An arginine on one helix of Bacteroidales serine acetyltransferase stood out at the binding site, a positive charge amid a run of leucines and isoleucines. A 75-residue minibinder was modelled against this surface and altered a few positions at a time. All structures and binding effects described here were predicted by computer, and none was measured at the bench.

Target sequence: MDKLILTPQLHAILTYRIARLFFLGKEAGCGMGQKDILSNIGRMTGLSELYYSAEIGLALKINHGIGLVVGARCHIGNNCLLHQNVTLGDKNGGRPCLGDNSVVYAGASILGNIQIGKNTVIGANSVVLHSFPDDAVLVGAPAKNIKG

Starting binder: MSSFDRIERLYMKAEELIKNEVKSSEQYERIMDLILRLDEEFEERVSEEFDRKMDEVIAAGSLEEYLEALERLLQ

Predicted complex (target, then binder):
Amino acid sequence: MDKLILTPQLHAILTYRIARLFFLGKEAGCGMGQKDILSNIGRMTGLSELYYSAEIGLALKINHGIGLVVGARCHIGNNCLLHQNVTLGDKNGGRPCLGDNSVVYAGASILGNIQIGKNTVIGANSVVLHSFPDDAVLVGAPAKNIKG
Amino acid sequence: MSSFDRIERLYMKAEELIKNEVKSSEQYERIMDLILRLDEEFEERVSEEFDRKMDEVIAAGSLEEYLEALERLLQ
């Protein structure tokens, strides 16, 4: 008799996936009455916040995860890796999109209505305020692409 | 593929079906009732056989096939 034991990071991802399904029902006018996503609150950790209006692709990986925030209406592609104390969030009402297969190291902030390409690497404690193409390697505050 | 990867794909499949094939609150409630049962039971039911049945759910080609496979998984 073996149980699957999920890490807090994996629980956060599954909680987000379920909350997402409730959100989509409400958007379609097919919601389950006055119910909201509270039925899954008992599985939320306190380590990471993945807002249900964010659009997150498959196979998100979270390393450590304490202080990770993926804010409302942000977009994250498939196969991304996010570390602790990373923020994807608002700047002047805009929300970022992060492309597939990108890695965001600890403490980085990605803010505002910007598009970050696929296969990017965002260095620790970087502050990304502008759009960057695929394959960029971003470092610094404000972040610059050191690959060219 | 891990059991976690399977449950995530299963939930993502539900997302796609809700966007593209669910046309009524009745259909939505049916899919959600099954999904919530799975979510409650998943961690204690994991096995090679359960994983194979999850693969059948993920492979479904329509809303009705998905629901039927999900019901079998939860039996």
């Amino acid at each position: 008799m073996d149980k699957l034991i999920l890490t807090p990071q994996l629980h956060a991802i599954l909680t987000y996936r379920i909350a997402r399904l409730f959100f989509l029902g409400k958007e379609a006018g097919c919601g389950m009455g006055q119910k909201d996503i509270l039925s899954n609150i008992g599985r939320m950790t306190g380590l990471s916040e993945l807002y249900y209006s964010a659009e997150i692709g498959l196979a998100l990986k979270i390393n450590h995860g304490i202080g990770l925030v993926v804010g409302a209406r942000c977009h994250i592609g498939n196969n991304c890796l996010l570390h602790q104390n990373v923020t994807l969030g608002d700047k002047n009402g805009g929300r970022p999109c992060l492309g597939d297969n990108s890695v965001v190291y600890a403490g980085a902030s990605i803010l505002g209505n910007i598009q970050i390409g696929k296969n990017t690497v965002i260095g620790a404690n970087s502050v990304v305020l502008h759009s960057f193409p695929d394959d960029a390697v971003l470092v610094g505050a404000p972040a610059k692409n050191i690959k060219g | 593929m891990s059991s976690f990867d399977r449950i995530e794909r299963l939930y993502m499949k539900a997302e796609e079906l809700i966007k593209n094939e669910v046309k009524s609150s009745e259909q939505y409630e049916r899919i959600m009732d099954l999904i919530l049962r799975l979510d409650e039971e998943f961690e204690e039911r994991v096995s090679e056989e359960f994983d194979r049945k999850m693969d059948e759910v993920i492979a479904a080609g329509s809303l009705e096939e998905y629901l039927e496979a999900l019901e079998r998984l939860l039996q």

That arginine was target R17. The binder's first helix ran past it and target R20, its second helix reached target F22 and the C30 to M32 loop, and a binder loop lay beside the target's N-terminus. Each mutant was built from the current lead, initially the starting binder, and compared with it. Swaps always refer to binder residues.

The first mutant was E8R+K19L, both in helix 1. Binder E8 had formed a salt bridge with target R17, rested against L58 and hydrogen-bonded to the A59 backbone. Binder K19 had paired with target E55 and touched L24, close to the like charge of R20. Predicted affinity went down, and the starting binder stayed. R8 only grazed the target, while L19 kept just the L24 contact. Either lost salt bridge could have contributed.

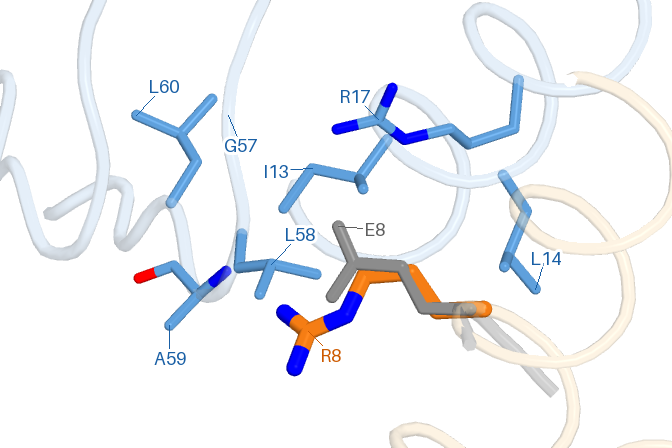
E8R beside target R17, L58 and A59, with the old side chain gray, the new one orange and target residues blue. In every panel, a dashed line is a polar contact in that particular model; the text goes by what most predictions agree on, which may be fewer bonds.

F4Y+M32L+E43G spanned both helices and the loop. Binder F4 had lain against target L10, I13 and L14, and binder M32 against target L21, F22 and M32. Binder E43 had touched target L6 and shared a backbone hydrogen bond with L4. With these swaps in place, the binder was expected to bind about as before, and they were not kept. Y4 lost I13, L32 held only F22, and G43 retained the hydrogen bond, which needs no side chain. A new contact between binder S25 and target C30 may have offset the thinner packing.

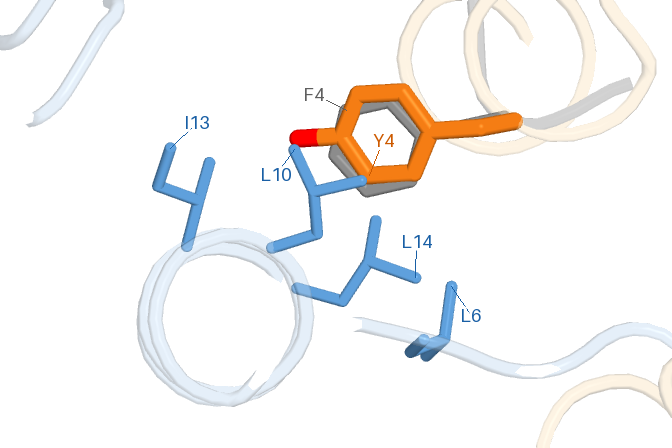
F4Y among target L6, L10, I13 and L14.

Next came E15W+Y28F+D39A. Binder E15 had paired with target R20 and touched L24. In helix 2, Y28 had hydrogen-bonded to the target L21 backbone and nestled against G25 and the C30 to M32 loop, while D39 had met target I18 and paired with R43. The mutant was predicted to bind far less readily and was dropped. It could not be placed reliably on the target. Each swap removed a polar bonding group, but their shares of the damage could not be separated.

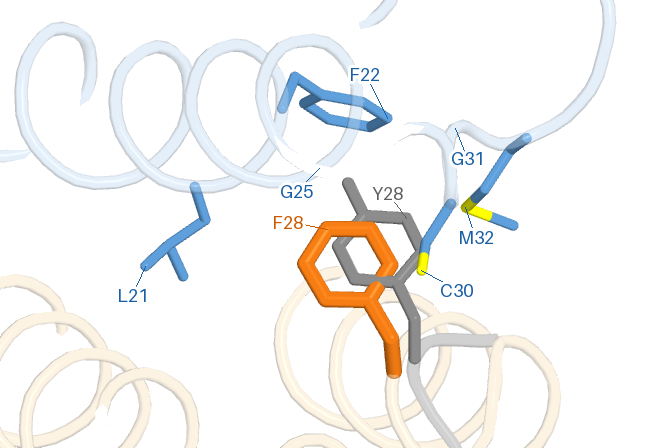
Y28F laid onto the earlier design's pose, near target L21, G25, C30 and M32.

M12Y+E43P replaced a helix 1 methionine that had touched target R17 and L58, along with the loop glutamate beside target L4 and L6. Under this variant the modelled interaction was favoured, and it became the current lead. Y12 leaned on L58. P43, lacking an amide hydrogen, lost the backbone bond but fitted against both L4 and L6. A broad aromatic face or a stiffer, more hydrophobic loop might each have helped.

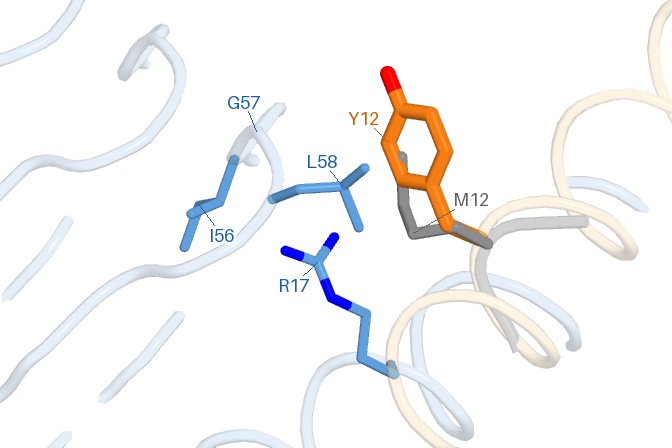
M12Y beside target R17, G57 and L58.

E8R was then made alone, replacing the glutamate that engaged target R17, L58 and A59. The computed result was far weaker binding, so the lead stood. R8 touched A59 and hydrogen-bonded to the target L60 backbone, while binder E15 picked up R17. These contacts apparently could not make up for turning R17's acidic partner into another positive charge.

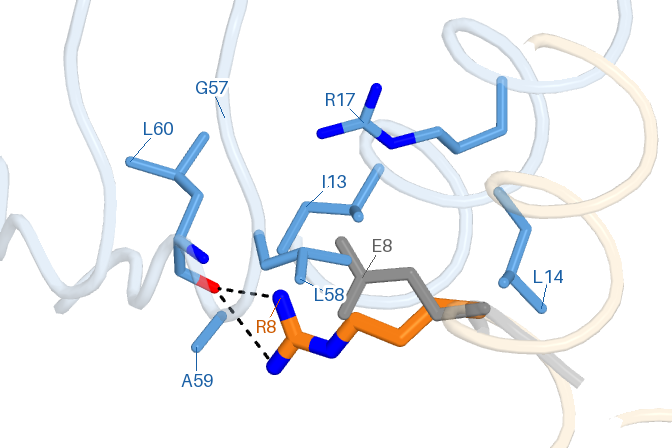
E8R near target R17, A59 and L60.

E15W was also tried singly, where the glutamate had bridged to target R20 and lain against L24, near the like charge of E55. Predicted affinity fell sharply, and the swap was discarded. No dependable bound arrangement emerged, so lost charge pairing and the bulk of the indole ring remained only plausible explanations.

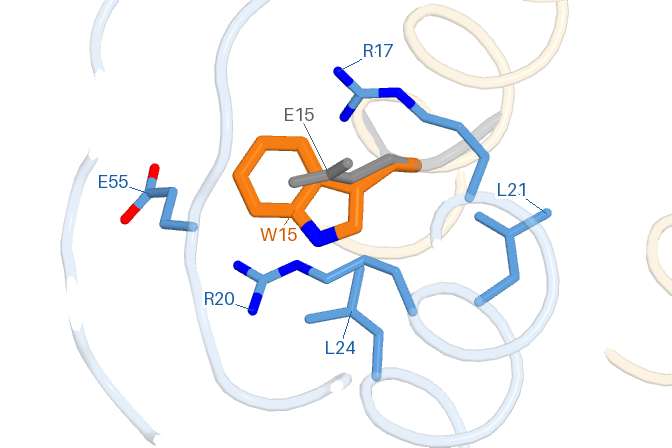
E15W laid onto the earlier design's pose, beside target R20, L24 and E55.

E8V put a small, branched hydrocarbon in place of the acid that held target R17 and the A59 backbone. Once it was introduced, the binder was modelled as binding more loosely, and the lead was unchanged. V8 merely brushed its target neighbours, and binder I7 lost target L14. Binder E15 again took up R17, but valine could supply neither of E8's polar bonds, which probably explained the loss.

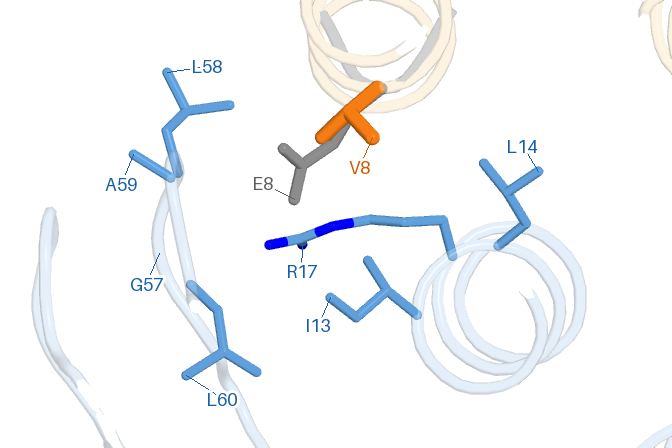
E8V among target I13, L14, R17 and L58.

F4T+E8Y changed both the ring lying on target L10, I13 and L14 and the acidic partner of target R17. This mutant was expected to bind much less readily and was set aside. Its position on the target was too uncertain to read contacts from. It had likely given up hydrophobic cover and a salt bridge at once.

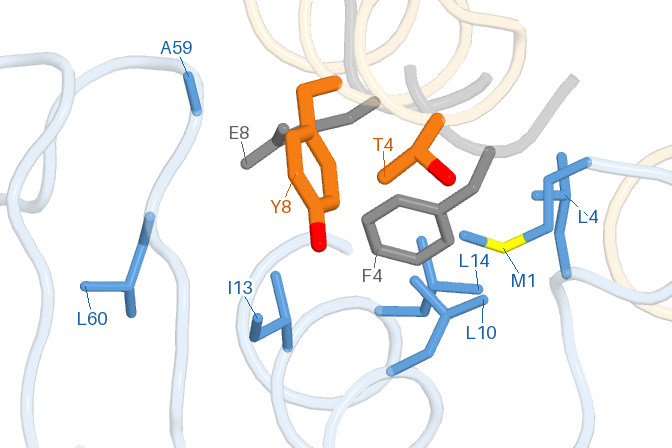
F4T+E8Y with target L10, I13, L14 and A59.

S25Q lengthened a helix 2 serine that had touched target C30. The prediction favoured this interaction, and Q25 joined Y12 and P43 in the current lead. Glutamine kept the C30 contact and added a hydrogen bond to the target G31 backbone, suggesting that its longer reach suited this loop. Elsewhere, binder D33 gained a salt bridge with target K35, which may also have helped, although the binder's loop lost some packing.

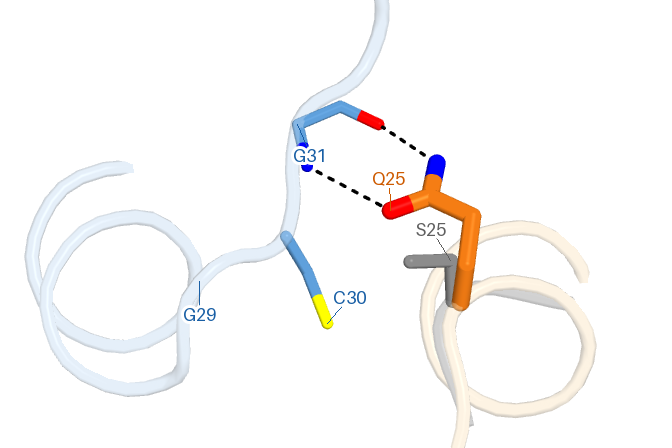
S25Q beside target G29, C30 and G31.

In E8I+F42L, the outgoing glutamate had bonded to target R17 and A59, and the loop phenylalanine had rested on target L4. Binding was computed to be weaker, and neither swap was kept. Both new side chains made only glancing contact, and binder I7 slipped off target L14. The resemblance to E8V pointed to the missing acid, though F42L could have added to the cost.

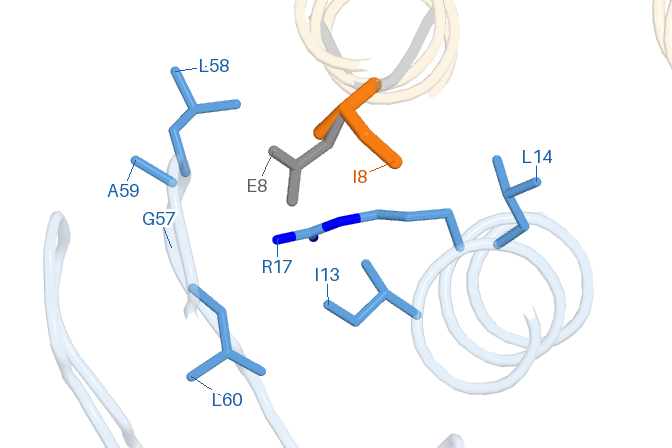
E8I among target I13, L14, R17 and L58.

E8L offered leucine in place of the same bonds to target R17 and A59. Predicted affinity dropped steeply, leaving the lead in place. L8 did settle against target I13 and L14, while binder F4 lost I13. Hydrophobic contact here seemed a poor substitute for the carboxylate, although the contacts did not clearly explain why leucine cost more than valine.

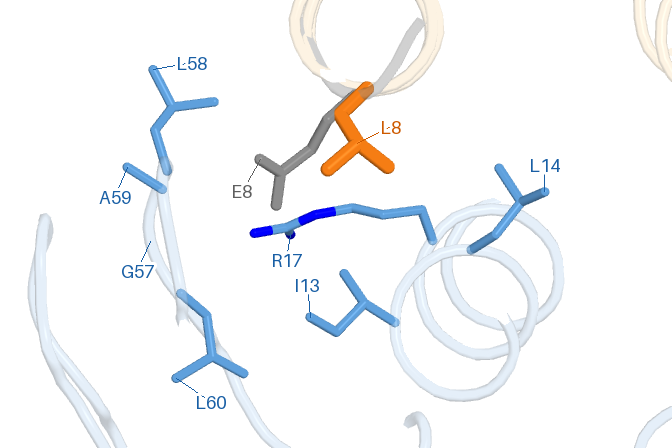
E8L near target I13, L14, R17 and A59.

E15R reversed the charge of a residue that, in this lead, had bridged to target R17 and R20 and touched L24. With arginine installed, the binder was predicted to hold the target more loosely, so E15 stayed. R15 kept L24 and paired with target E55 but sat close to the positive R20. The new pairing perhaps repaid part of what the reversal cost.

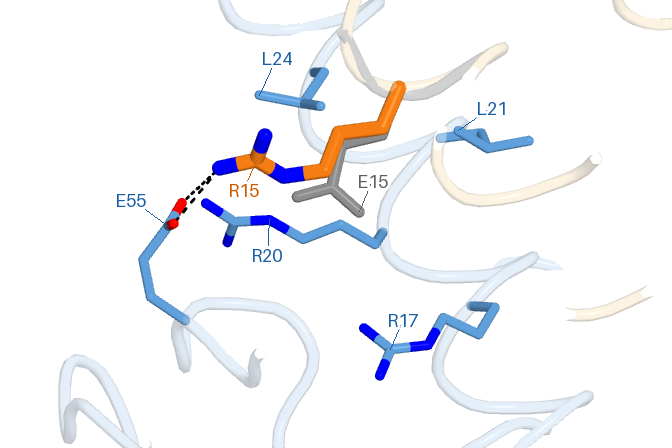
E15R beside target R17, R20, L24 and E55.

A14F+I18S+M32I altered residues surrounding target L21. Binder A14 had touched that leucine, binder I18 had also reached target L24, and binder M32 had also reached target F22 and M32. The mutant was modelled as binding far less readily and went no further. No trustworthy complex was obtained. Crowding at position 14 or lost hydrophobic packing at 18 and 32 could have been responsible.

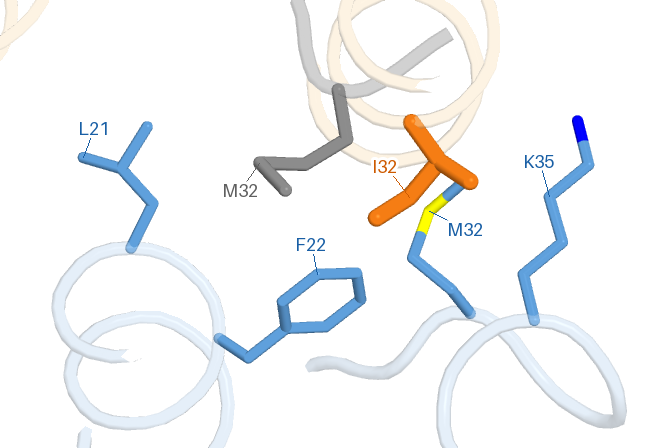
M32I laid onto the earlier design's pose, near target L21, F22 and M32.

E8D+Y11L+D39H shortened the acid facing target R17, L58 and A59. It also replaced a helix 1 tyrosine lying across target L14, R17 and I18, and a helix 2 aspartate touching I18. Under these swaps, interaction was predicted to be favoured, and all three entered the current lead. D8 gave up L58 but preserved the R17 salt bridge and the A59 hydrogen bond. L11 covered R17 and I18, while H39 reached L14 and I18. The gain may have come from repacking around intact polar bonds, but no swap could be credited alone.

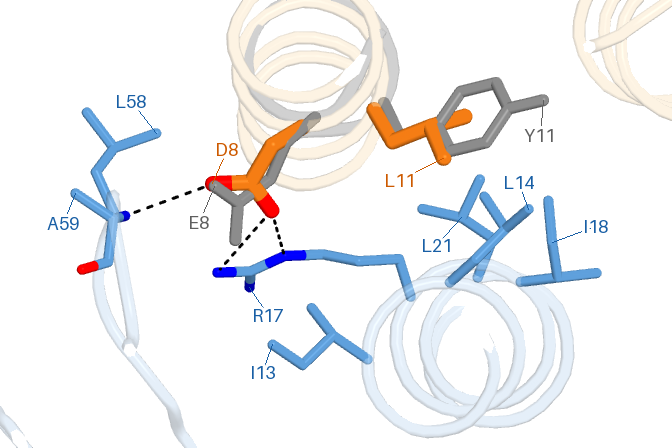
E8D+Y11L with target L14, R17, I18 and A59.

E15Y+I35F exchanged the partner of target R20, and a helix 2 isoleucine resting on target L21, for aromatic residues. The calculation gave much weaker binding, and the pair was rejected. Y15 spread over target R17, R20, L21 and L24 and hydrogen-bonded to the R17 backbone. F35 stayed on L21, but binder A14 lost it. The broader packing apparently did not replace the salt bridge, and crowding around L21 was also possible.

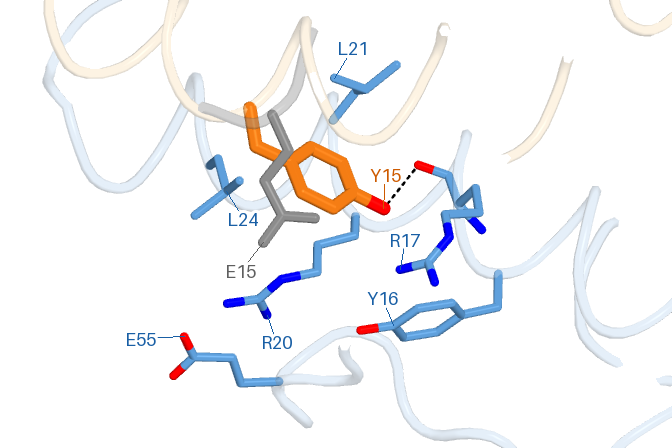
E15Y beside target R17, R20, L21 and L24.

L11E placed an acid where leucine had covered target R17 and I18. Predicted affinity declined, and L11 was retained. E11 touched R17 without forming a salt bridge and lost I18. Being near an arginine was evidently not enough to reward a negative charge, and this position seemed to need nonpolar surface.

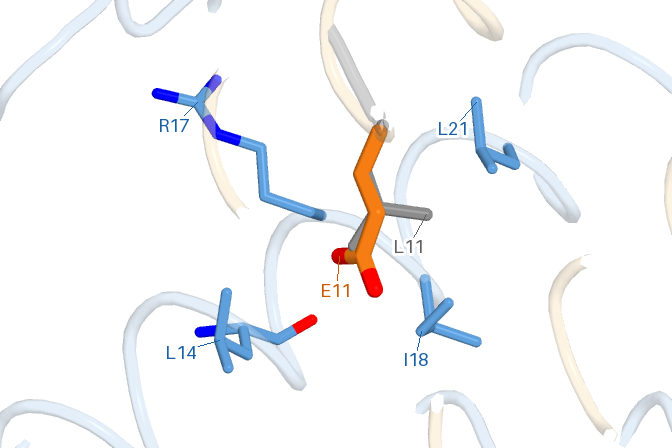
L11E among target L14, R17, I18 and L21.

In R9F+K19M+M32V, binder R9 had touched target L58, binder K19 had met target L24 and paired with E55, and binder M32 had lain against target L21, F22 and M32. Once these swaps were made, the binder was expected to bind far more loosely, and the lead held. F9 kept L58, but M19 lost the E55 bridge and the shorter V32 missed L21. Since the mutant containing M32L had lost L21 without evident harm, that contact alone was an unlikely explanation.

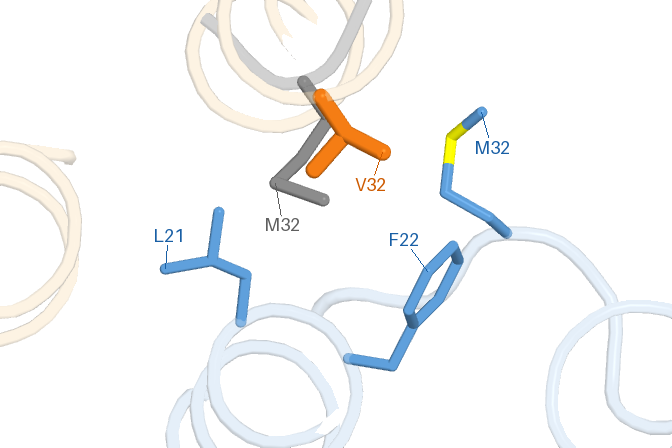
Binder M32V beside target L21, F22 and M32.

E15N+E29L+D33W removed three acids. Binder E15 had paired with target R20, while on helix 2, E29 had touched target M32 and D33 had paired with target K35. The mutant was predicted to bind much less readily and was not kept. N15 hydrogen-bonded to the backbones of target R17 and L21, but L29 and W33 found no lasting partner. The binder also lost its hold on target G31 through Q25, and its packing on target M32. Missing salt bridges and a loosened helix 2 probably both contributed.

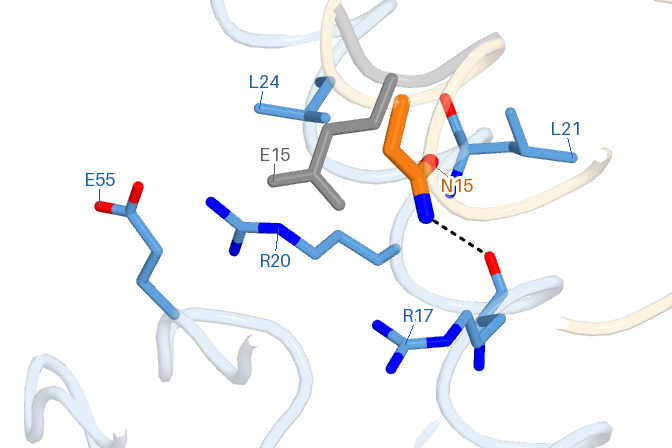
E15N near target R17, R20, L21 and L24.

The best design overall carried E8D+Y11L+M12Y+S25Q+D39H+E43P. Its predicted binding was far better than that of the starting binder, and its interface was modelled with confidence.

Final binder: MSSFDRIDRLLYKAEELIKNEVKSQEQYERIMDLILRLHEEFPERVSEEFDRKMDEVIAAGSLEEYLEALERLLQ

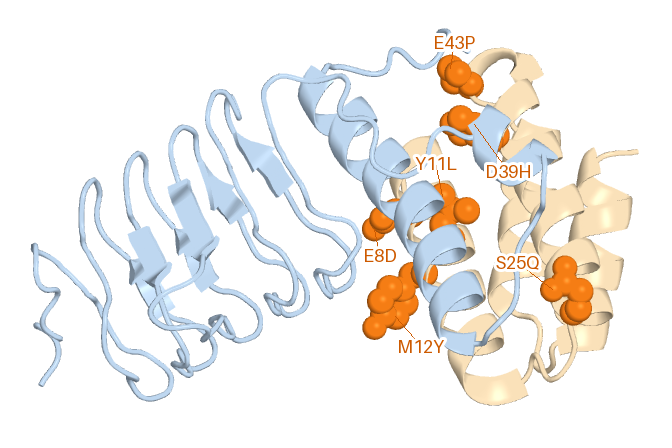
The whole final complex, with the target pale blue, the binder pale orange and side chains that differ from the start as orange spheres.

Taken together, the predictions favoured two acids on binder helix 1: aspartate or glutamate at position 8 for target R17 and the A59 backbone, and glutamate at 15 for target R20. Around them, the preferred design covered the target's hydrophobic stripe from L10 to L24 with binder F4, L11, A14, I18, M32, I35 and L36. Glutamine was favoured at 25, where it reached the target G31 backbone alongside binder Y28. Binder K19 and D33 supplied outlying salt bridges to target E55 and K35, though neither was tested alone. Likewise, binder Y12 on target L58, H39 on L14 and I18, and P43 on L4 and L6 were supported only in combinations.

The predictions disfavoured every non-acidic replacement tried at 8 or 15, even those that added packing or hydrogen bonds, as well as an acid at 11 and combinations that put larger rings against target L21. They pointed to keeping both arginines paired with acids and fitting nonpolar side chains closely around them.